# A helical minibinder against a DUF4432 family protein

The surface we are covering is a short helix and its flanking strand and loops, on a DUF4432 family protein from Chloroflexota. Leucines and an alanine form a nonpolar patch there, bordered by charged side chains. An 84-residue minibinder lies across it, using its first and third helices.

Here is the target: MTPFFNQTWDKAALLSRVGRIDQLAGIRLVEALEGKARGCRLLDVWTGSGLRFQVNADRALDLTFCEFQGIPVAWYSPAGEVHPSFYEPEGFGWLRSFTGGLLTTCGLDQFGVPSEDESQSFGLHGRISNTPADSLSQRSYWDGETYRLEISAVIRQAALFRENLVLRRKITTSLGASRIQIEDTVTNEGFEATPHMILYHFNLGFPLVSEYSRLQLNTQETLPRDEEALRGLAEWDRFQPPTPGYREQVFIHRPIPDPSGKATVAFHNPRLGLCVRWQYSTASLPYLMEWKMMGMGAYVVGVEPANCNGLGGRATTRMKGELPILQPGESRTYQIDFEVMPTKEGMEAAHEPDGD

And here is the starting binder: GDDDLETLYKIVKEAYERFKKEADENDPDSREVLQLFEELLESLEDASDDMSDDEKAEFFAEGRDALIVITKKIRKIRRRRRKS

Co-folded model of the target and the binder:
């Protein structure tokens, strides 16, 4: 039985009412034809719940556009959608192709500020978000009474005599769902021990982001990245209108897992009546970075699960003894559930105990 | 350096003034936070120009850590208020 428009439907009842099930839910592959986005393979997904999102197969199978019932969820930077052929990898050049979108994946062997490590230069947030996917696959099928939508691909970050890291990503949802599941496996297919840093840069924008909005999580500890974040440390979960001259504040959270080992993070706007929620294992992603950017024309909240405390970049993380290493053939798996829901339901699921 | 300690003083002072606006003077936990701020500000005012770079860095780190502790206390007070 599928919940849909305040009713529960069996498969036969739904099929009798449509000529094609993709009237209600589906995936559509398109190609961008103009501007810096030209050539990007984009997968439009609609679930029938009012959830609609877009996947960029030329940008690591990241999520770009996202809305729920006509309400934007994701933030877009002024750069917009940018094909990897325009990527400037050195220093802060990454910002020139930083789309934002619901999810930009940072990694696979560097995230955080530019770094010099092992006689190599690493730009802001690494290379993966500007890497086209191979072996793109999409499936839409009935699994009993559930109509499933799946997108998968392989994204290889490799260079001769250097890293050979492979991200295998699977994105799933279903008819009637307002949920996106991301399942990632990163494998070192090289023959040398290789650093592995990954940060899931989720980006929320207006109107979900507002001065009335709140970030909810159960955190063991929250530390400022720098002195500017120290200024706002007491208010990390509160927001403000766009502010001239605003300097970004970044907070490093240690979420406390529930008994099943999962963090629950929620962001809600009570005036809008809308909440978004993440669920994921703290064993694989023990840190949550928060980007609070209340600027004019850059009005965004980043919610960023990460495998290490790596915002200082690869060399600094190595010096702290905290740099994750994949041995040859070793894999790490990451699973993130993202869901859009009414504020009341989201608040009940994102319990905030007496911890920090 | 000296500029770093002046920056920390300004940050602590601003946090203190903001908390004063919300503090309930009848709440012992709020009074404790106010006193901790006042002690920290006094300590930062007493910092010496004669400190070595290493001594200044340690003093800065101690002051930053104190503010982080104060912030945890503020957030605990706010959580208690939301539950009542």
């Amino acid at each position: 039985m599928t919940p849909f428009f305040n009713q529960t439907w069996d498969k036969a009842a739904l099929l009798s009412r449509v000529g094609r099930i993709d009237q209600l839910a589906g995936i559509r592959l398109v190609e961008a034809l103009e501007g810096k986005a030209r050539g990007c393979r984009l997968l439009d997904v609609w679930t029938g719940s009012g959830l609609r999102f877009q996947v960029n197969a030329d940008r690591a199978l990241d999520l770009t556009f996202c809305e729920f019932q006509g309400i934007p969820v994701a933030w877009y930077s002024p750069a917009g959608e940018v094909h990897p052929s325009f990527y400037e990898p050195e220093g802060f050049g990454w910002l020139r192709s930083f789309t934002g979108g619901l999810l930009t994946t940072c990694g696979l062997d560097q995230f955080g500020v530019p770094s010099e490590d092992e006689s190599q230069s690493f730009g802001l947030h690494g290379r993966i978000s500007n890497t086209p996917a191979d072996s793109l696959s999409q499936r839409s099928y009935w699994d009993g009474e559930t109509y499933r939508l799946e997108i998968s691909a392989v994204i290889r970050q490799a260079a001769l005599f250097r890293e050979n890291l492979v991200l295998r990503r699977k994105i799933t949802t279903s008819l009637g769902a307002s949920r996106i599941q991301i399942e990632d496996t990163v494998t070192n297919e090289g023959f040398e021990a290789t650093p592995h840093m990954i940060l899931y840069h989720f980006n929320l924008g207006f109107p979900l982001v507002s001065e009335y909005s709140r970030l909810q999580l159960n955190t063991q500890e929250t530390l400022p990245r720098d002195e500017e974040a120290l200024r706002g440390l007491a208010e990390w979960d509160r927001f403000q209108p766009p502010t001239p001259g605003y300097r970004e504040q970044v907070f490093i959270h240690r979420p406390i897992p529930d008994p099943s080992g999962k963090a629950t993070v929620a962001f809600h706007n009570p005036r809008l009546g809308l909440c978004v929620r993440w669920q994921y294992s703290t064993a694989s992603l023990p840190y949550l970075m928060e980007w609070k950017m209340m600027g004019m024309g850059a009005y965004v909240v980043g919610v960023e699960p990460a495998n290490c405390n790596g915002l200082g970049g690869r060399a600094t993380t190595r010096m702290k003894g905290e740099l994750p290493i994949l041995q040859p053939g070793e894999s790490r798996t990451y699973q993130i559930d993202f869901e859009v829901m009414p504020t009341k339901e989201g608040m009940e699921a994102a319990h905030e105990p007496d911890g920090d | 350096g000296d500029d770093d300690l002046e920056t920390l003083y300004k940050i602590v002072k601003e946090a203190y003034e903001r908390f004063k606006k919300e503090a309930d003077e009848n709440d012992p936990d709020s009074r404790e936070v106010l006193q901790l701020f006042e002690e920290l500000l006094e300590s930062l005012e007493d910092a010496s120009d004669d400190m070595s770079d290493d001594e200044k860095a340690e003093f800065f780190a101690e002051g930053r850590d104190a503010l982080i502790v104060i912030t945890k206390k503020i957030r605990k007070i706010r959580r208690r208020r939301r539950k009542s």

Every structure and every effect on binding that follows comes from computation, with no experiment behind it. We compare each design with the best so far, called the reference. Mutations are always in the binder, and residues numbered above 200 belong to the target.

## The nonpolar patch and its borders

We begin with K to N at position 72 and R to K at position 75. K72 rests against the target's D356, while R75 hydrogen-bonds to the backbone of A234, lies against W236 and forms a salt bridge with D237. Relative to the reference, predicted binding deteriorates sharply. The model cannot place the binder with confidence. Lysine keeps the charge but lacks arginine's flat, branched tip, which may matter, though either mutation could be responsible.

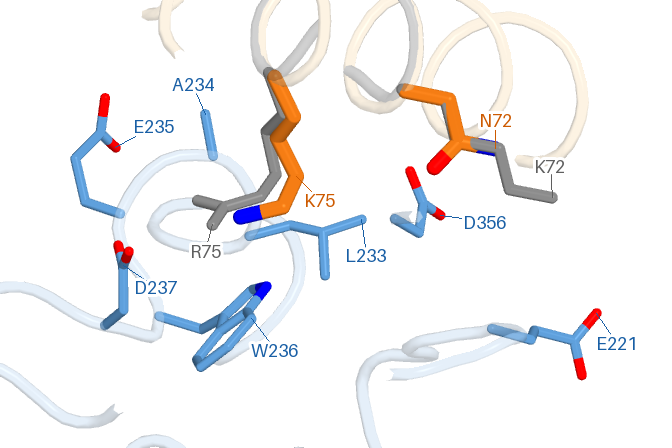
R to K at 75 and K to N at 72, overlaid on the earlier pose near A234, W236, D237 and D356, with old side chains gray, new ones orange and target residues blue. Only one of the repeated predictions is pictured each time, with dashes for its possible hydrogen bonds; some don't hold up in repeat predictions, and the text doesn't count them.

Next come I to Y at position 11 and I to E at position 68. I11 touches the target's L230 and R231, and I68 nestles against L223, P224 and L233. Per the model, the pair probably impairs recognition of the target severely. No reliable arrangement emerges. A carboxylate among nonpolar groups is plausibly costly, and tyrosine may be too bulky.

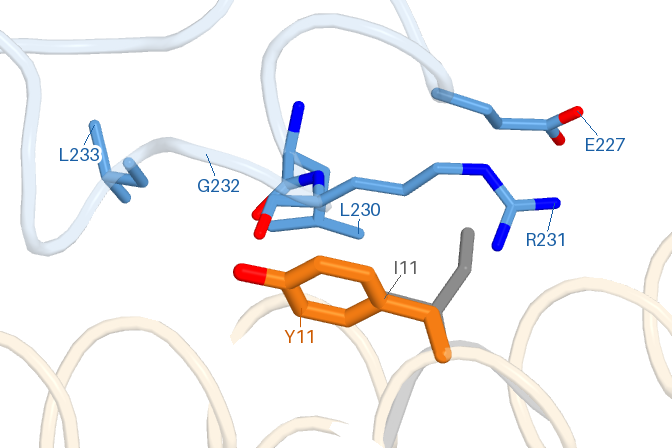
I to Y at 11, overlaid on the earlier pose beside E227, L230 and R231.

Now take T to S at position 7, I to V at position 11 and I to T at position 68. T7 only grazes the target's E227 and R231, and both isoleucines sit as before. Carrying these mutations, the binder forms a far weaker predicted interaction than the reference does. Its placement is again uncertain. Both designs that put a polar group at 68 have failed to settle, though neither isolates that change.

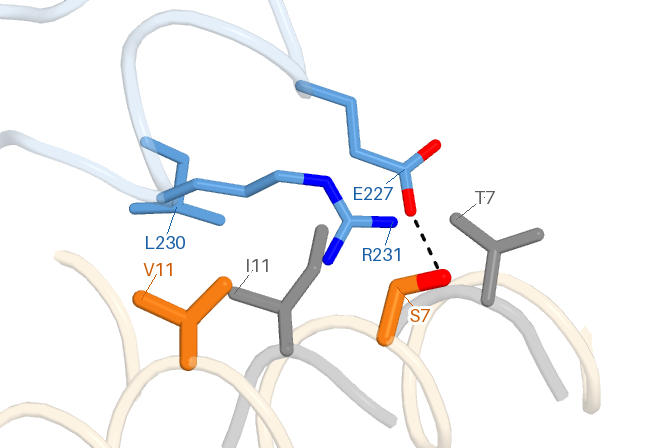
I to V at 11 and T to S at 7, with E227, L230 and R231.

The next design pairs T to S at position 7 with R to F at position 64. T7 has its glancing contacts, and R64 leans on the target's L230. Following these mutations, the target is expected to be bound better, and this design becomes the reference. S7 hydrogen-bonds to E227, while F64 spreads across P224, D226, E227 and L230. A broad ring probably covers this surface better than a flexible, charged chain, but the serine may share the credit.

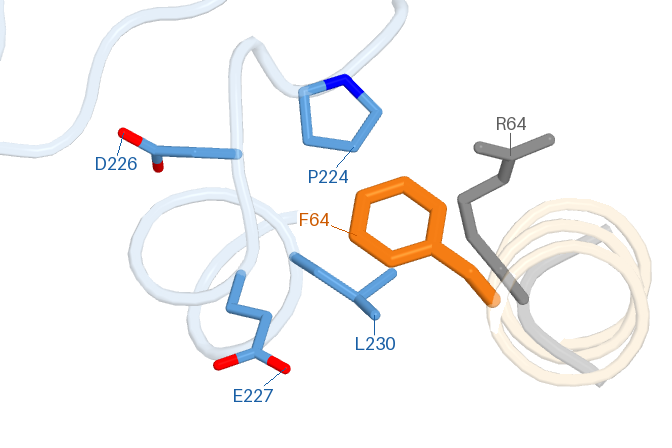
R to F at 64, with P224, D226, E227 and L230.

We move to I to V at position 11, F to L at position 60 and I to T at position 77. I11 now meets the target's E227 and R231, F60 lies against E227, and I77 has no lasting contact. Engineered into the reference, these mutations greatly loosen modelled binding. No dependable complex is found. Trimming two side chains around E227 may remove support, or the threonine, which tends to disfavor helices, may unsettle the binder itself.

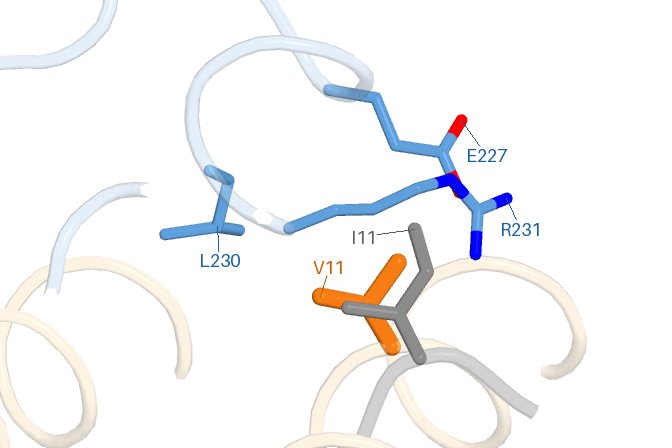
I to V at 11, near E227, L230 and R231.

Consider I to Q at position 11, L to F at position 67 and R to L at position 75. I11 contacts the target's E227 and R231, and L67 touches L230. R75 holds A234 and W236 and pairs with D237 and D356. Against the reference, computed binding falls steeply. The binder has no well-defined position. Leucine cannot make arginine's polar bonds, but a crowding ring at 67 or a polar group at 11 could also contribute.

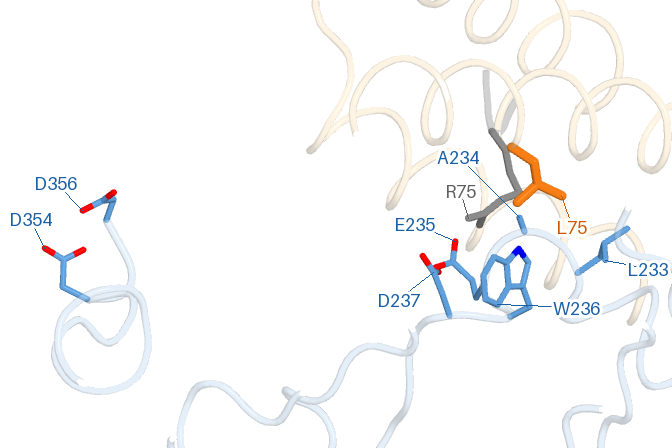
R to L at 75, with A234, W236, D237 and D356.

Then we have I to T at position 68 and I to V at position 74. I68 covers the target's L223, P224 and L233, whereas I74 makes no consistent contact. The model suggests that recognition is probably badly impaired. Once more, it cannot settle on a pose. Since only position 68 was engaged, the likelier cause is a smaller, more polar side chain on the nonpolar patch.

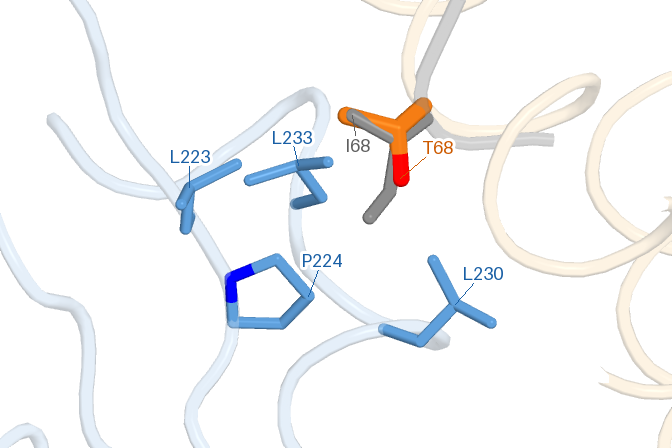
I to T at 68, facing L223, P224, L230 and L233.

## Around R231 and the acidic loop

Here the mutations are A to L at position 15, R to K at position 18 and L to A at position 67. A15 has no stable partner, R18 hydrogen-bonds to the backbone of the target's R231, and L67 touches L230. With all three, the predicted interaction is stronger than that of the reference, so we carry them forward. L15 reaches R231, K18 forms a salt bridge with E235, and A67 still touches L230. Leucine may help by covering the nonpolar stem of R231, although the three effects cannot be separated.

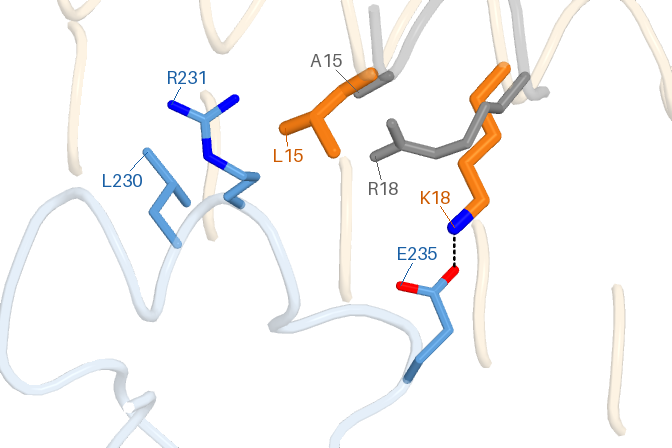
R to K at 18 and A to L at 15, with L230, R231 and E235.

Now try K to H at position 18 and R to L at position 75. K18 pairs with the target's E235. R75 grips A234 and W236 and bridges to D237 and E352. After these mutations, the target is expected to be bound far worse than by the reference. H18 finds no regular partner, and L75 keeps only a contact with A234. The binder's R79 picks up D237, apparently without making up the loss. This acidic loop seems to reward long, positive side chains.

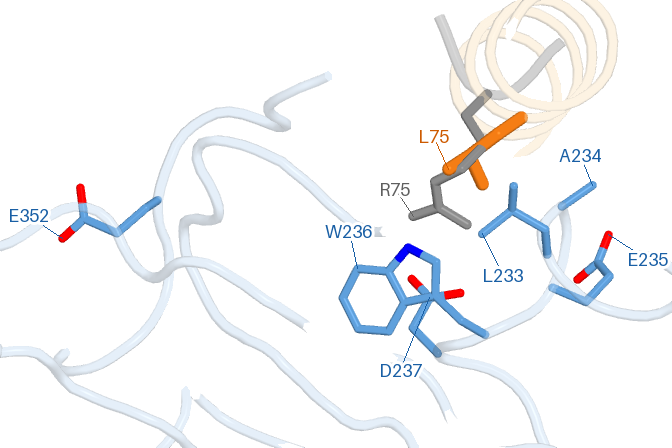
R to L at 75, near A234, W236, D237 and E352.

Next are E to Q at position 14 and R to F at position 78. E14 forms a salt bridge with the target's R231, while R78 bonds to the backbone of A234 and pairs with E235. Built into the reference, the two mutations loosen predicted binding. Q14 retains a hydrogen bond to R231, but F78 merely brushes A234 and E235. Losing two charge pairs is a likely explanation.

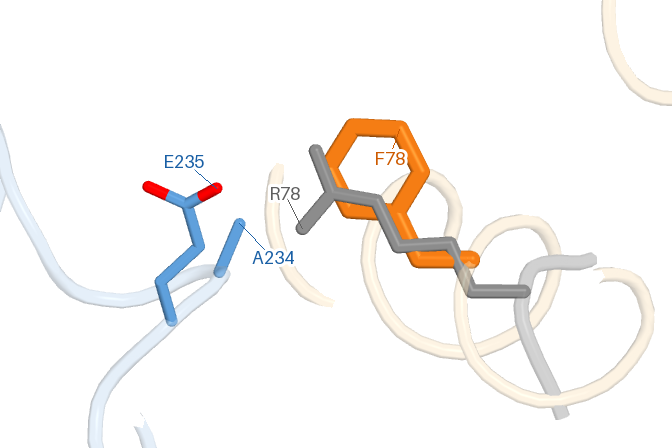
R to F at 78, beside A234 and E235.

## Along L230, L233 and A234

We turn to K to L at position 72 and I to V at position 74. K72 only skims the target's E221, T222 and D356, and I74 has no persistent contact. Relative to the reference, modelled binding improves, and we keep both mutations. L72 settles against L233, and V74 lightly touches A234. Elsewhere, the binder's R82 gains a salt bridge to E235 and a contact with R238, while K18 loses E235. Exchanging a loosely engaged charge for a nonpolar contact plausibly helps, as may that rearrangement.

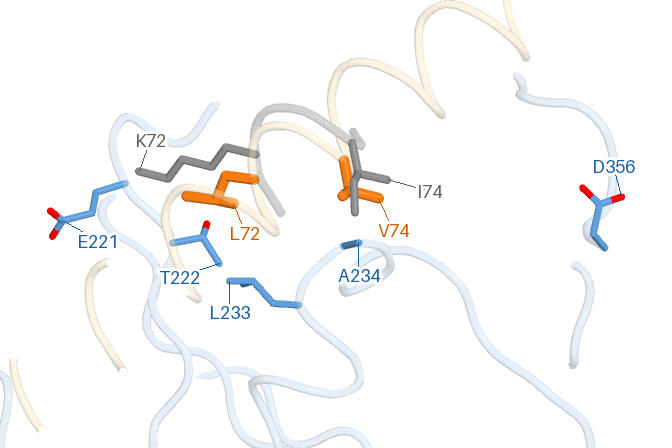
K to L at 72 and I to V at 74, with E221, T222, L233, A234 and D356.

Take L to I at position 8, A to T at position 67 and L to A at position 72. L8 grazes the target's E227 and L230, A67 touches L230, and L72 rests on L233. According to the model, this combination probably impairs recognition. I8 still grazes L230 and T67 still meets it, but A72 falls short of L233. K18 regains E235, while R79 loses E352 and R82 loses E235 and R238. The result fits a need for nonpolar reach at 72, without proving it.

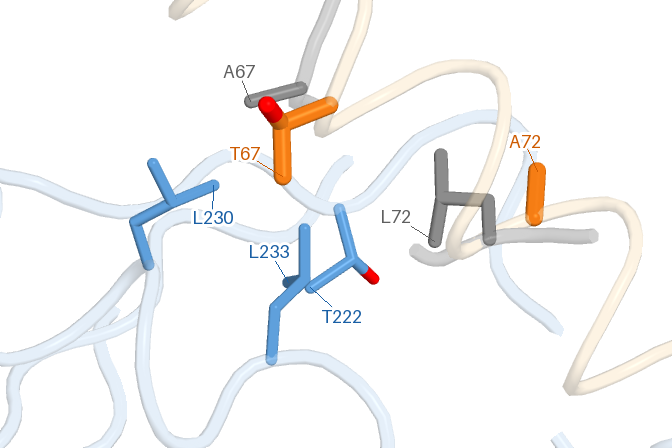
A to T at 67 and L to A at 72, with T222, L230 and L233.

Now we combine I to V at position 11 with I to T at position 77. I11 spans the target's E227, L230 and R231, and I77 has no steady partner there. Carrying this pair, the binder makes a weaker computed interaction than the reference. V11 keeps L230 and R231 but loses E227, and T77 remains unengaged. K18, R79 and R82 shift as in the previous design. The contacts alone do not tell us which mutation is costly.

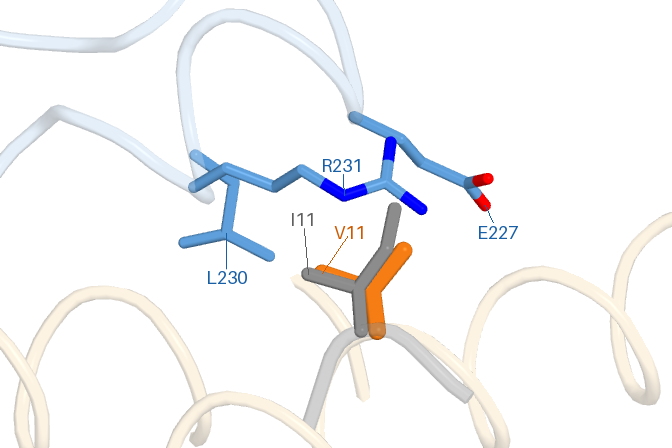
I to V at 11, opposite E227, L230 and R231.

Next we have T to Y at position 71 and R to K at position 82. T71 sits against the target's L233 and A234. R82 pairs with E235 and touches R238 despite their like charges. Following these mutations, the target is predicted to be bound much worse than by the reference. Y71 touches only A234, and K82 loses the salt bridge while staying near R238. Contacts also vanish between I11 and L230, L15 and R231, and R79 and E352. Such scattered losses suggest that the large ring displaces the binder, though the lysine may contribute.

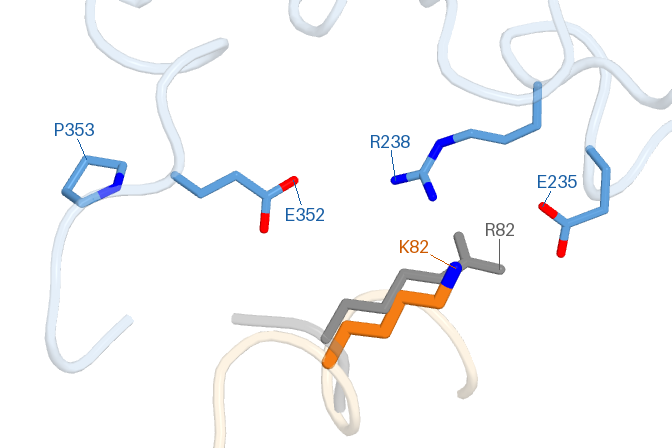
R to K at 82, near E235, R238 and E352.

Now consider I to V at position 11 and T to A at position 71. I11 meets the target's E227, L230 and R231, and T71 meets L233 and A234. Introduced into the reference, these mutations roughly preserve predicted binding, and the reference stays. V11 again gives up E227, and A71 keeps only L233, while V74 now rests on A234. Valine at 11 can therefore be tolerated, which casts some suspicion on threonine at 77 in the earlier designs.

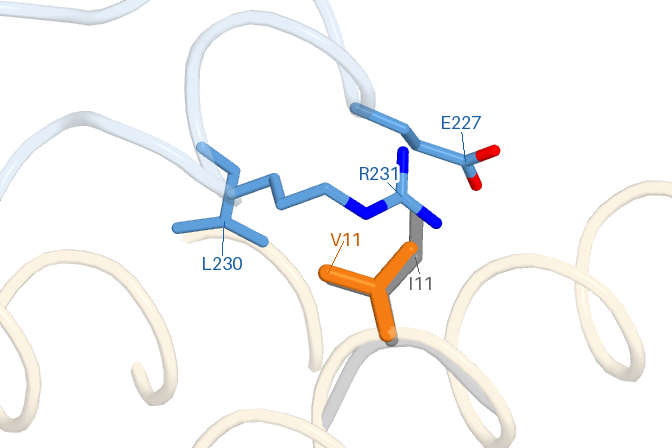
I to V at 11, alongside E227, L230 and R231.

## The whole interface

The best design overall is the one that introduced L72 and V74, and it also carries S7, L15, K18, F64 and A67. Its predicted binding is far better than that of the starting binder, and its interface is modelled with confidence.

Its sequence is: GDDDLESLYKIVKELYEKFKKEADENDPDSREVLQLFEELLESLEDASDDMSDDEKAEFFAEGFDAAIVITLKVRKIRRRRRKS

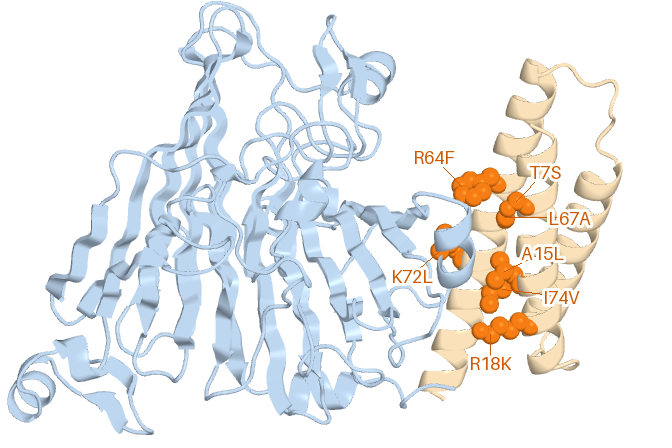
The final complex, with the target pale blue, the binder pale orange and side chains that differ from the start as orange spheres.

So what does this target want? The predictions favor nonpolar cover for its central patch: an aromatic ring at binder position 64, isoleucine at 68 and leucine at 72, with compact side chains at 67 and 71. Around the target's E227 and R231, they favor F60, a branched nonpolar residue at 11, leucine at 15 and a negative charge at 14. Toward E235, D237 and E352, they favor arginines at 75, 78, 79 and 82, with the strongest evidence at 75.

They argue against polar residues at 68, replacing R75, removing the charge pairs at 14 and 78, and probably large rings at 11, 67 or 71. Because every design changes several residues together, each of these preferences remains an inference.